Substitutions in a minibinder against an Acinetobacter pseudouridine synthase domain

The target was a pseudouridine synthase RsuA/RluA-like domain-containing protein from an unclassified Acinetobacter, possibly a single domain of it. The site spanned a helix near its N-terminus, a proline-rich loop, and neighboring strands and loops.

Target sequence: MVFALTREAQKIISRQFQDRQTDKTYQAIVAGTLEGEGTVDVPVIYDPSRPPLHIAEPNHNKPALTHWQAVEHFEIQGQPVTRVKLTPITGRSHQLRVHMQYLGHPIIGDTLYATAEQQQLMPRLCLHAEQLSFIHPKNAEKIEFYCPVPF

Starting 93-residue minibinder: SDDITYSAEVSDPEDYPDGGAYVKFTAESKEHGLTITMWYIDEDENEYILNFIFNYEDGTVRQVYFVKKGENALLSVEEAQEIFLDKVREVMP

Predicted structure:
Amino acid sequence: MVFALTREAQKIISRQFQDRQTDKTYQAIVAGTLEGEGTVDVPVIYDPSRPPLHIAEPNHNKPALTHWQAVEHFEIQGQPVTRVKLTPITGRSHQLRVHMQYLGHPIIGDTLYATAEQQQLMPRLCLHAEQLSFIHPKNAEKIEFYCPVPF
Amino acid sequence: SDDITYSAEVSDPEDYPDGGAYVKFTAESKEHGLTITMWYIDEDENEYILNFIFNYEDGTVRQVYFVKKGENALLSVEEAQEIFLDKVREVMP
Repeated sequence: MVFALTREAQKIISRQFQDRQTDKTYQAIVAGTLEGEGTVDVPVIYDPSRPPLHIAEPNHNKPALTHWQAVEHFEIQGQPVTRVKLTPITGRSHQLRVHMQYLGHPIIGDTLYATAEQQQLMPRLCLHAEQLSFIHPKNAEKIEFYCPVPF
Repeated sequence: SDDITYSAEVSDPEDYPDGGAYVKFTAESKEHGLTITMWYIDEDENEYILNFIFNYEDGTVRQVYFVKKGENALLSVEEAQEIFLDKVREVMP
């Protein structure tokens, strides 16, 4: 049991290490109607009272900045939703989910930051990195991938 | 004690495309009337979090957490597991 759990958790940590060196653009489906484009510029920090949650905390020294752009409006189960393009300028953990919640438009299917009703609209988190790039650790070359949105 | 039940919960990487994936270690003992949970969270910007939660059967809850910072401040799963097990042995000998 402990050995098998160690092996599985090791796979996750290896993926996180690789992902920490990437620039990404994302698409998401968010609750409600969101028009135009803008930014969310609010620090994001870990909330130790409710692991693994993070929170938007104005006046903190961990800056977080996300650009967003509404792409398409539609409905899921009669509820208005918006497809958005997200570009994080900073890389704080849970930043996109926390920023969209802060904006009043939580990501659909988010088990941590959306209401139960918003979570149930889709069987998965509707957040996907559509462009992924990272710096090769030994030669500093930029490597880019494009991943089509599965939702 | 030999009555300790161990488990771990590993976050699904598809649910954490923007970082903050975790491993949650749990040790439960009826003899000690205590459940110890440690969250290991790979934070962004070269830091990680160890958050210990102690749930006593009388309803008392205690918590202590650590934020570890530094270049390449990642733990292997084995390192995180050993930190957890050391705490379990300290509190539930």

All structures and effects on binding were predicted by computer, not measured. Each mutant was built from and compared with the parent, the best design up to that point. Substitutions always refer to the binder.

N51H replaced a fourth-strand asparagine that lay against target Tyr46 and hydrogen-bonded to it and to the Pro48 backbone. It was expected to strengthen the complex, and the mutant became the parent. His51 kept the bond to target Tyr46 and rested on Pro48 and Pro51. Fitting a flat ring against prolines probably outweighed the contacts lost at binder Gly20, Ile53 and Gln63.

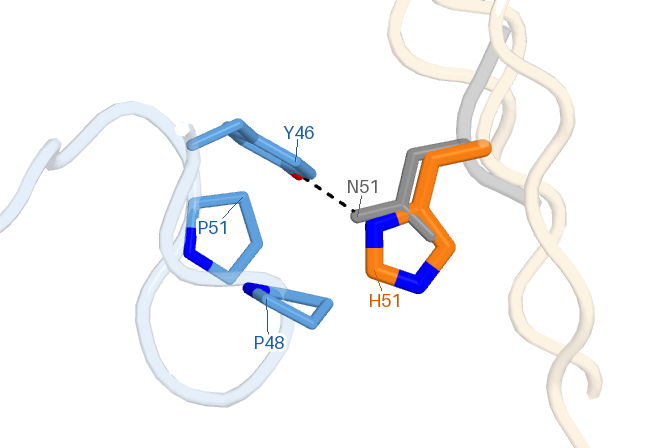
N51H with target Tyr46, Pro48 and Pro51, showing the old side chain in gray, the new in orange and target residues in blue. Throughout, dashed lines are the polar contacts of just the one model drawn; the text follows the consensus of the predictions, so the two can differ.

D15Q+V67E altered a loop aspartate whose backbone bonded to target Arg97 and a fifth-strand valine with no lasting contact. Predicted binding trailed the parent's badly. No reliable complex emerged, so the cause could not be traced to either substitution.

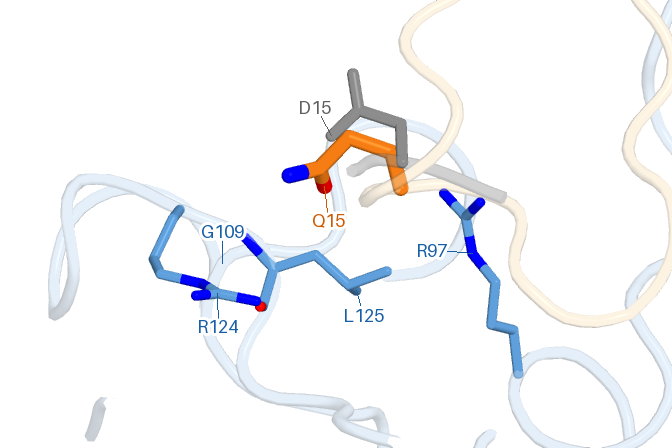
D15Q laid onto the parent's pose, with target Arg97, Gly109, Arg124 and Leu125.

Y6I+H51N removed a first-strand tyrosine lying against target Met1 and Phe3, along with the histidine on Pro48 and Pro51. With both included, the binder was predicted to fall far short of the parent. Ile6 made no stable contact, and Asn51 resumed its original bonds. Undoing N51H presumably explained part of the drop, and lost aromatic packing on target Phe3 may have added to it.

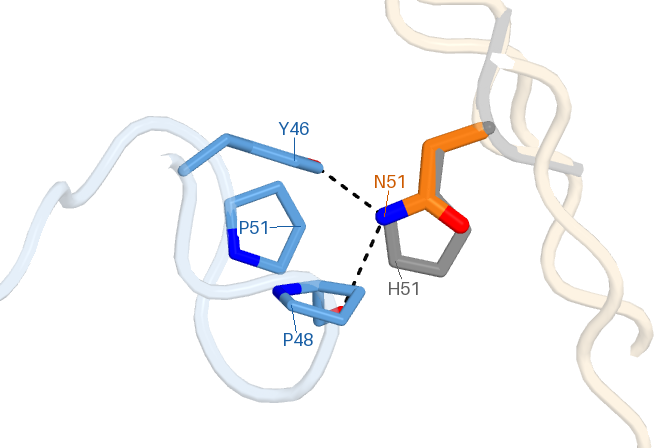
H51N with target Tyr46, Pro48 and Pro51, the old binder laid onto the new pose.

Y22F took the hydroxyl off a loop tyrosine resting on target Pro52. For modelled binding, this was severely detrimental. The binder could not be placed with confidence. The hydroxyl apparently mattered, although the parent's target contacts did not show why.

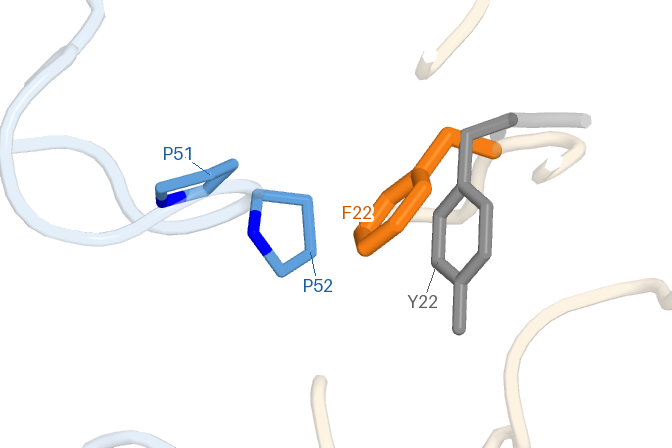
Y22F laid onto the parent's pose, with target Pro51 and Pro52.

Y6K+E47Q changed the tyrosine on target Met1 and Phe3 and a fourth-strand glutamate salt-bridged to Lys62. Against the parent, the prediction came out far worse, with no dependable pose. Losing the aromatic ring, the charge pair or both could have been responsible.

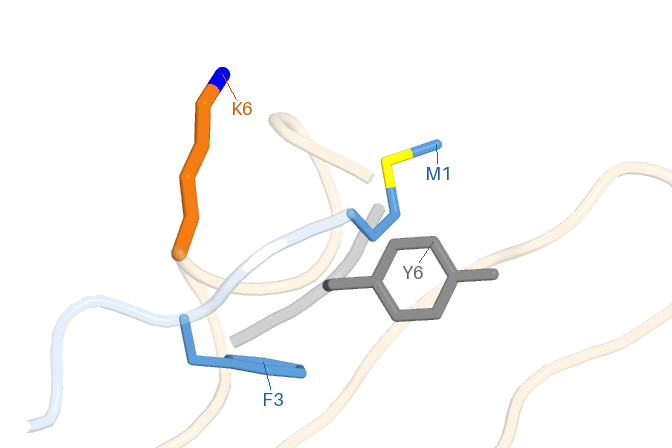
Y6K laid onto the parent's pose, with target Met1 and Phe3.

E45K+H51N reversed the charge of a loop residue without a steady partner and again removed the histidine from target Pro48 and Pro51. The pair was expected to weaken the complex greatly, and its placement was uncertain. The drop exceeded what the reversion alone implied, perhaps because lysine suited a site bearing several arginines poorly.

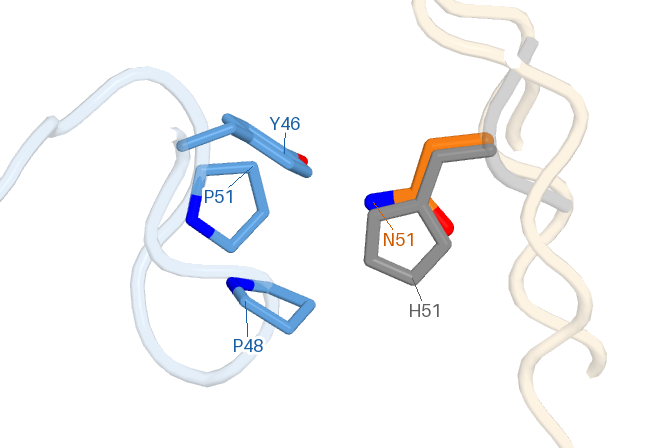
H51N laid onto the parent's pose, with target Tyr46, Pro48 and Pro51.

D15Q+D42P replaced the aspartate bonded to target Arg97 and a third-strand aspartate that only grazed Ser93. Predicted binding surpassed the parent's, and both substitutions were carried forward. Gln15 kept the backbone bond, while Pro42 settled against target Ile13 and Phe17. Binder Asp18 gained a salt bridge to target Arg97, and binder Gly20 and Ala21 made backbone bonds to target Gln16, though binder Asp44 lost its bridge to target Arg92. A nonpolar ring plausibly suited that hydrophobic patch better than a carboxylate, but neither substitution was tested alone.

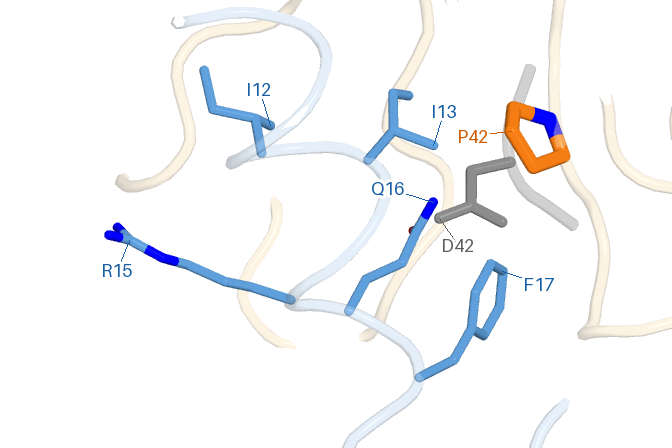
D42P with target Ile12, Ile13, Arg15, Gln16 and Phe17.

E14N shortened and neutralized a loop glutamate that brushed target Leu125. The mutant was predicted to track the parent closely and was not kept. Asn14 still only brushed that leucine. Binder Ala8 reached target Leu5 while binder Asp18 lost its links to target His94 and Arg97, possibly an even trade.

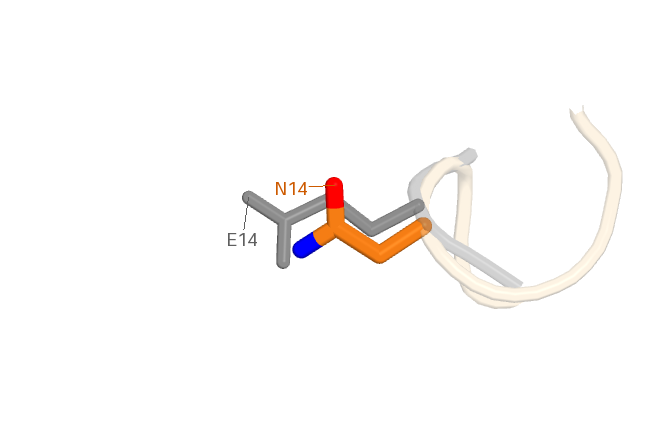
E14N, with no target residue near enough to draw.

V67E was next made alone, at a valine still without a lasting contact. For computed binding it was neutral, and the parent stayed. Glu67 formed a salt bridge with target Lys62, perhaps offset by binder Asp18 losing its bridge to target Arg97. Gln15 and Glu67 were tolerated together here, so their earlier poor result seemed to depend on the absence of Pro42.

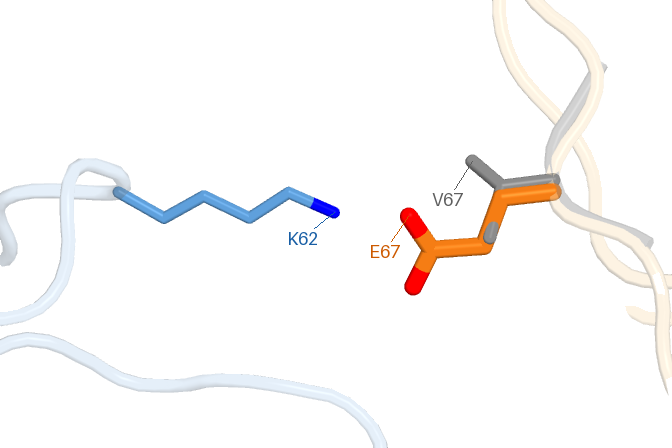
V67E with target Lys62.

D2N+E28T removed acids from the N-terminal loop and second strand, neither in steady contact with the target. The prediction was about equivalent to the parent's, and the pair was dropped. The new residues also stayed off the interface, which likely explained the result.

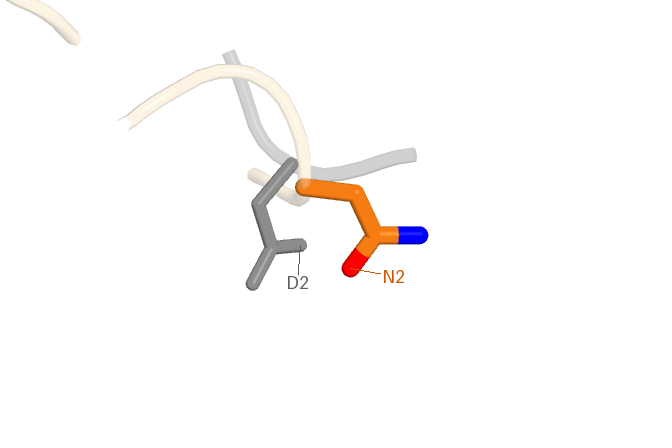
D2N, with no target residue close enough to show.

T5E put a charge on a first-strand position with no regular target partner. It was expected to leave the complex essentially unchanged and was not retained. Glu5 found no partner either.

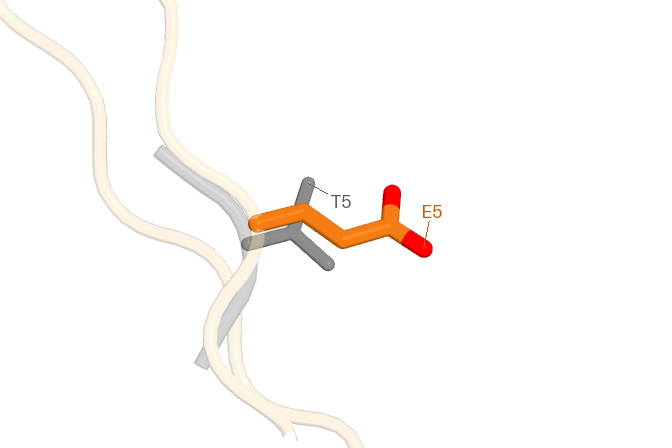
T5E, with no target residue within drawing range.

E14N+Q81E changed the glutamate near target Leu125 and a helix glutamine lying on Phe3. Modelled binding resembled that of the parent, which stayed. Glu81 touched target Val2 and Phe3 and bonded to the Phe3 backbone, while Asn14 remained peripheral. Binder Gln15 gained a bond to target Thr111, and binder Asp18 lost its backbone bond to target His94. The new polar contacts may only have repaid that loss and the cost of displacing water.

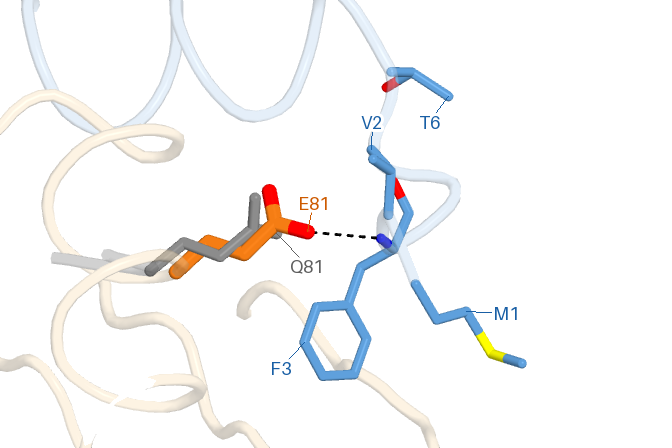
Q81E with target Met1, Val2, Phe3 and Thr6.

I49Y enlarged a fourth-strand isoleucine seated on target Tyr46. With it included, the binder was predicted to underperform the parent. Tyr49 met the same residue, so the contacts gave no explanation, though the compact aliphatic side chain may have fitted better.

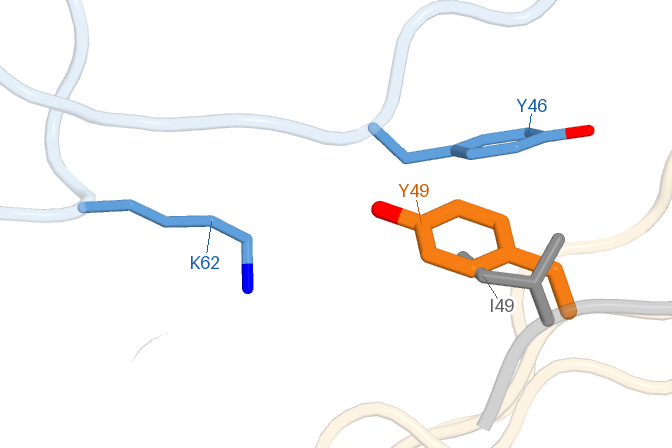
I49Y with target Tyr46 and Lys62.

W39Y+E45D shrank a third-strand tryptophan on target Pro51 and Pro52 and a loop glutamate that by now lay against Phe17 and salt-bridged Arg20. For predicted binding the pair was neutral, and it was set aside. Tyr39 covered both prolines, suggesting that a smaller aromatic ring sufficed. Asp45 scarcely reached its partners, for which a new backbone bond from binder Glu43 to target Arg20 may have compensated.

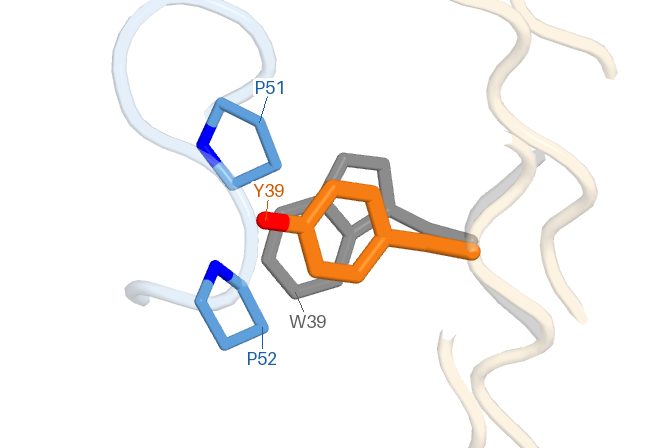
W39Y with target Pro51 and Pro52.

A21M+E43N altered a loop alanine whose backbone bonded to target Gln16 and a third-strand glutamate that lay on His54 and bonded to it and Ser93. Against the parent, the computed result was worse. Met21 pressed against target Ile12 and Gln16, while Asn43 kept both bonds but lost the packing. Binder Asp18 also let go of target His94 and Arg97. Either bulk in the loop or shorter reach at position 43 could have been the cost.

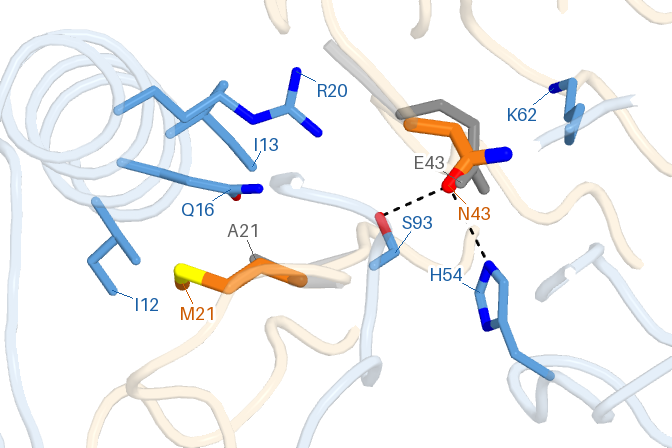
A21M+E43N with target residues including Ile12, Gln16, His54 and Ser93.

Y65V+Q81M replaced a fifth-strand tyrosine covering target Tyr46 and Pro48 and the glutamine on Phe3. The pair was expected to weaken the complex. Val65 only skimmed target Pro48, and Met81 made marginal contact with target Val2 and Thr6. Lost packing at either position was a plausible cause.

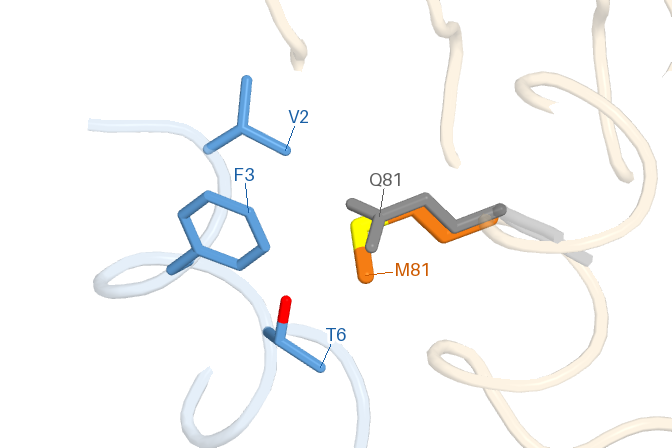
Q81M with target Val2, Phe3 and Thr6.

E14N+A21G changed the glutamate brushing target Leu125 and the alanine bonded to Gln16. Predicted binding exceeded the parent's, and this mutant became the parent. Asn14 now lay against target Arg124 and paired backbone to backbone with Leu125, while Gly21 only grazed target Ile13. Binder Gln15 gained bonds to target Gly109 and Thr111, although binder Tyr16 and Asp18 lost contact with target Leu112 and His94, respectively. Because E14N alone had been neutral on the same parent, glycine probably freed the loop to resettle, with or without help from Asn14.

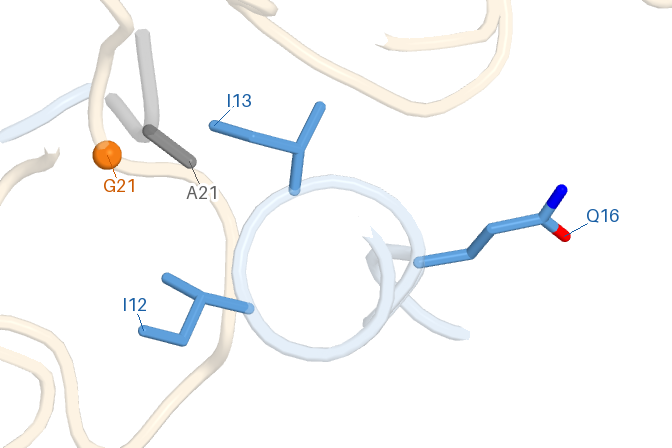
A21G with target Ile12, Ile13 and Gln16.

S7T+V67E altered a first-strand serine lightly touching target Phe3 and the unengaged fifth-strand valine. With both included, the binder was predicted to fall below the parent. Thr7 had no stable contact, Glu67 again bridged to target Lys62, and binder Tyr16 regained target Leu112. These contacts did not clearly explain the loss. V67E had been neutral on the previous parent, which cast suspicion on S7T without isolating it.

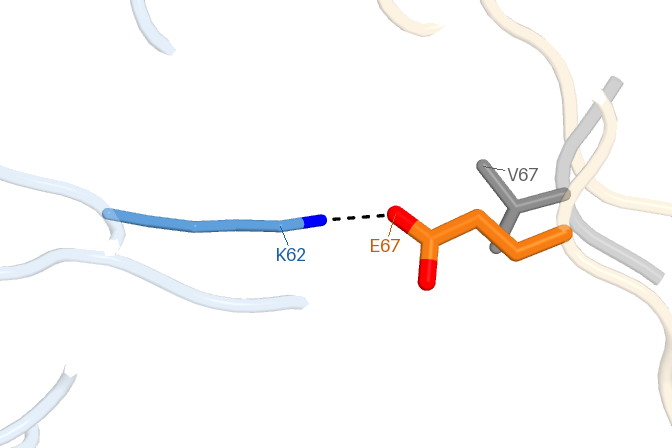
V67E beside target Lys62.

The best design overall carried E14N+D15Q+A21G+D42P+N51H. It was predicted to bind far better than the starting design, with a confidently modelled interface.

Final sequence: SDDITYSAEVSDPNQYPDGGGYVKFTAESKEHGLTITMWYIPEDENEYILHFIFNYEDGTVRQVYFVKKGENALLSVEEAQEIFLDKVREVMP

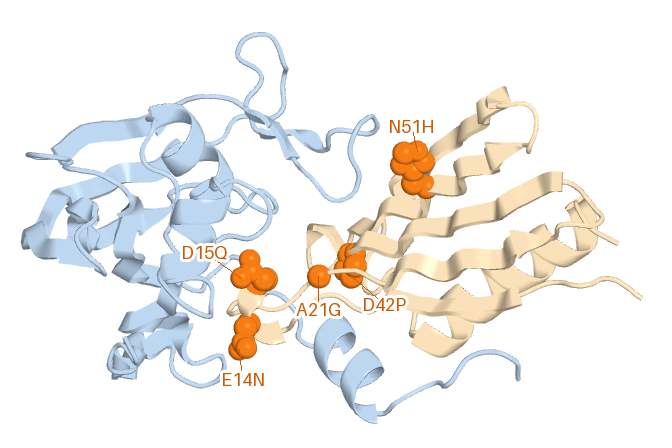
The whole final complex, with the target pale blue, the binder pale orange and side chains that differ from the start as orange spheres.

The predictions favored rings against the target's Pro48, Pro51 and Pro52: histidine at binder position 51, tyrosine at 22 and probably 65, and tryptophan or tyrosine at 39. Binder Ile41 and Ile49 supplied aliphatic packing on target Tyr46. Binder Pro42 met target Ile13, and binder Tyr6, Phe25, Gln81 and Phe84 gathered around target Phe3.

On the polar side, they favored a binder loop with Gly21, in which Asn14 and Gln15 could hydrogen-bond to target Leu125, Arg97, Gly109 and Thr111. Glutamates at binder positions 43, 45 and 47 were retained opposite target His54, Arg20 and Lys62. The predictions argued against Y22F, I49Y and a return to Asn51. Less certainly, since these came in pairs, they argued against losing Tyr6 or Tyr65, lysine at 45 and bulk at 21. Changes away from the interface and an extra salt bridge to target Lys62 brought no predicted gain.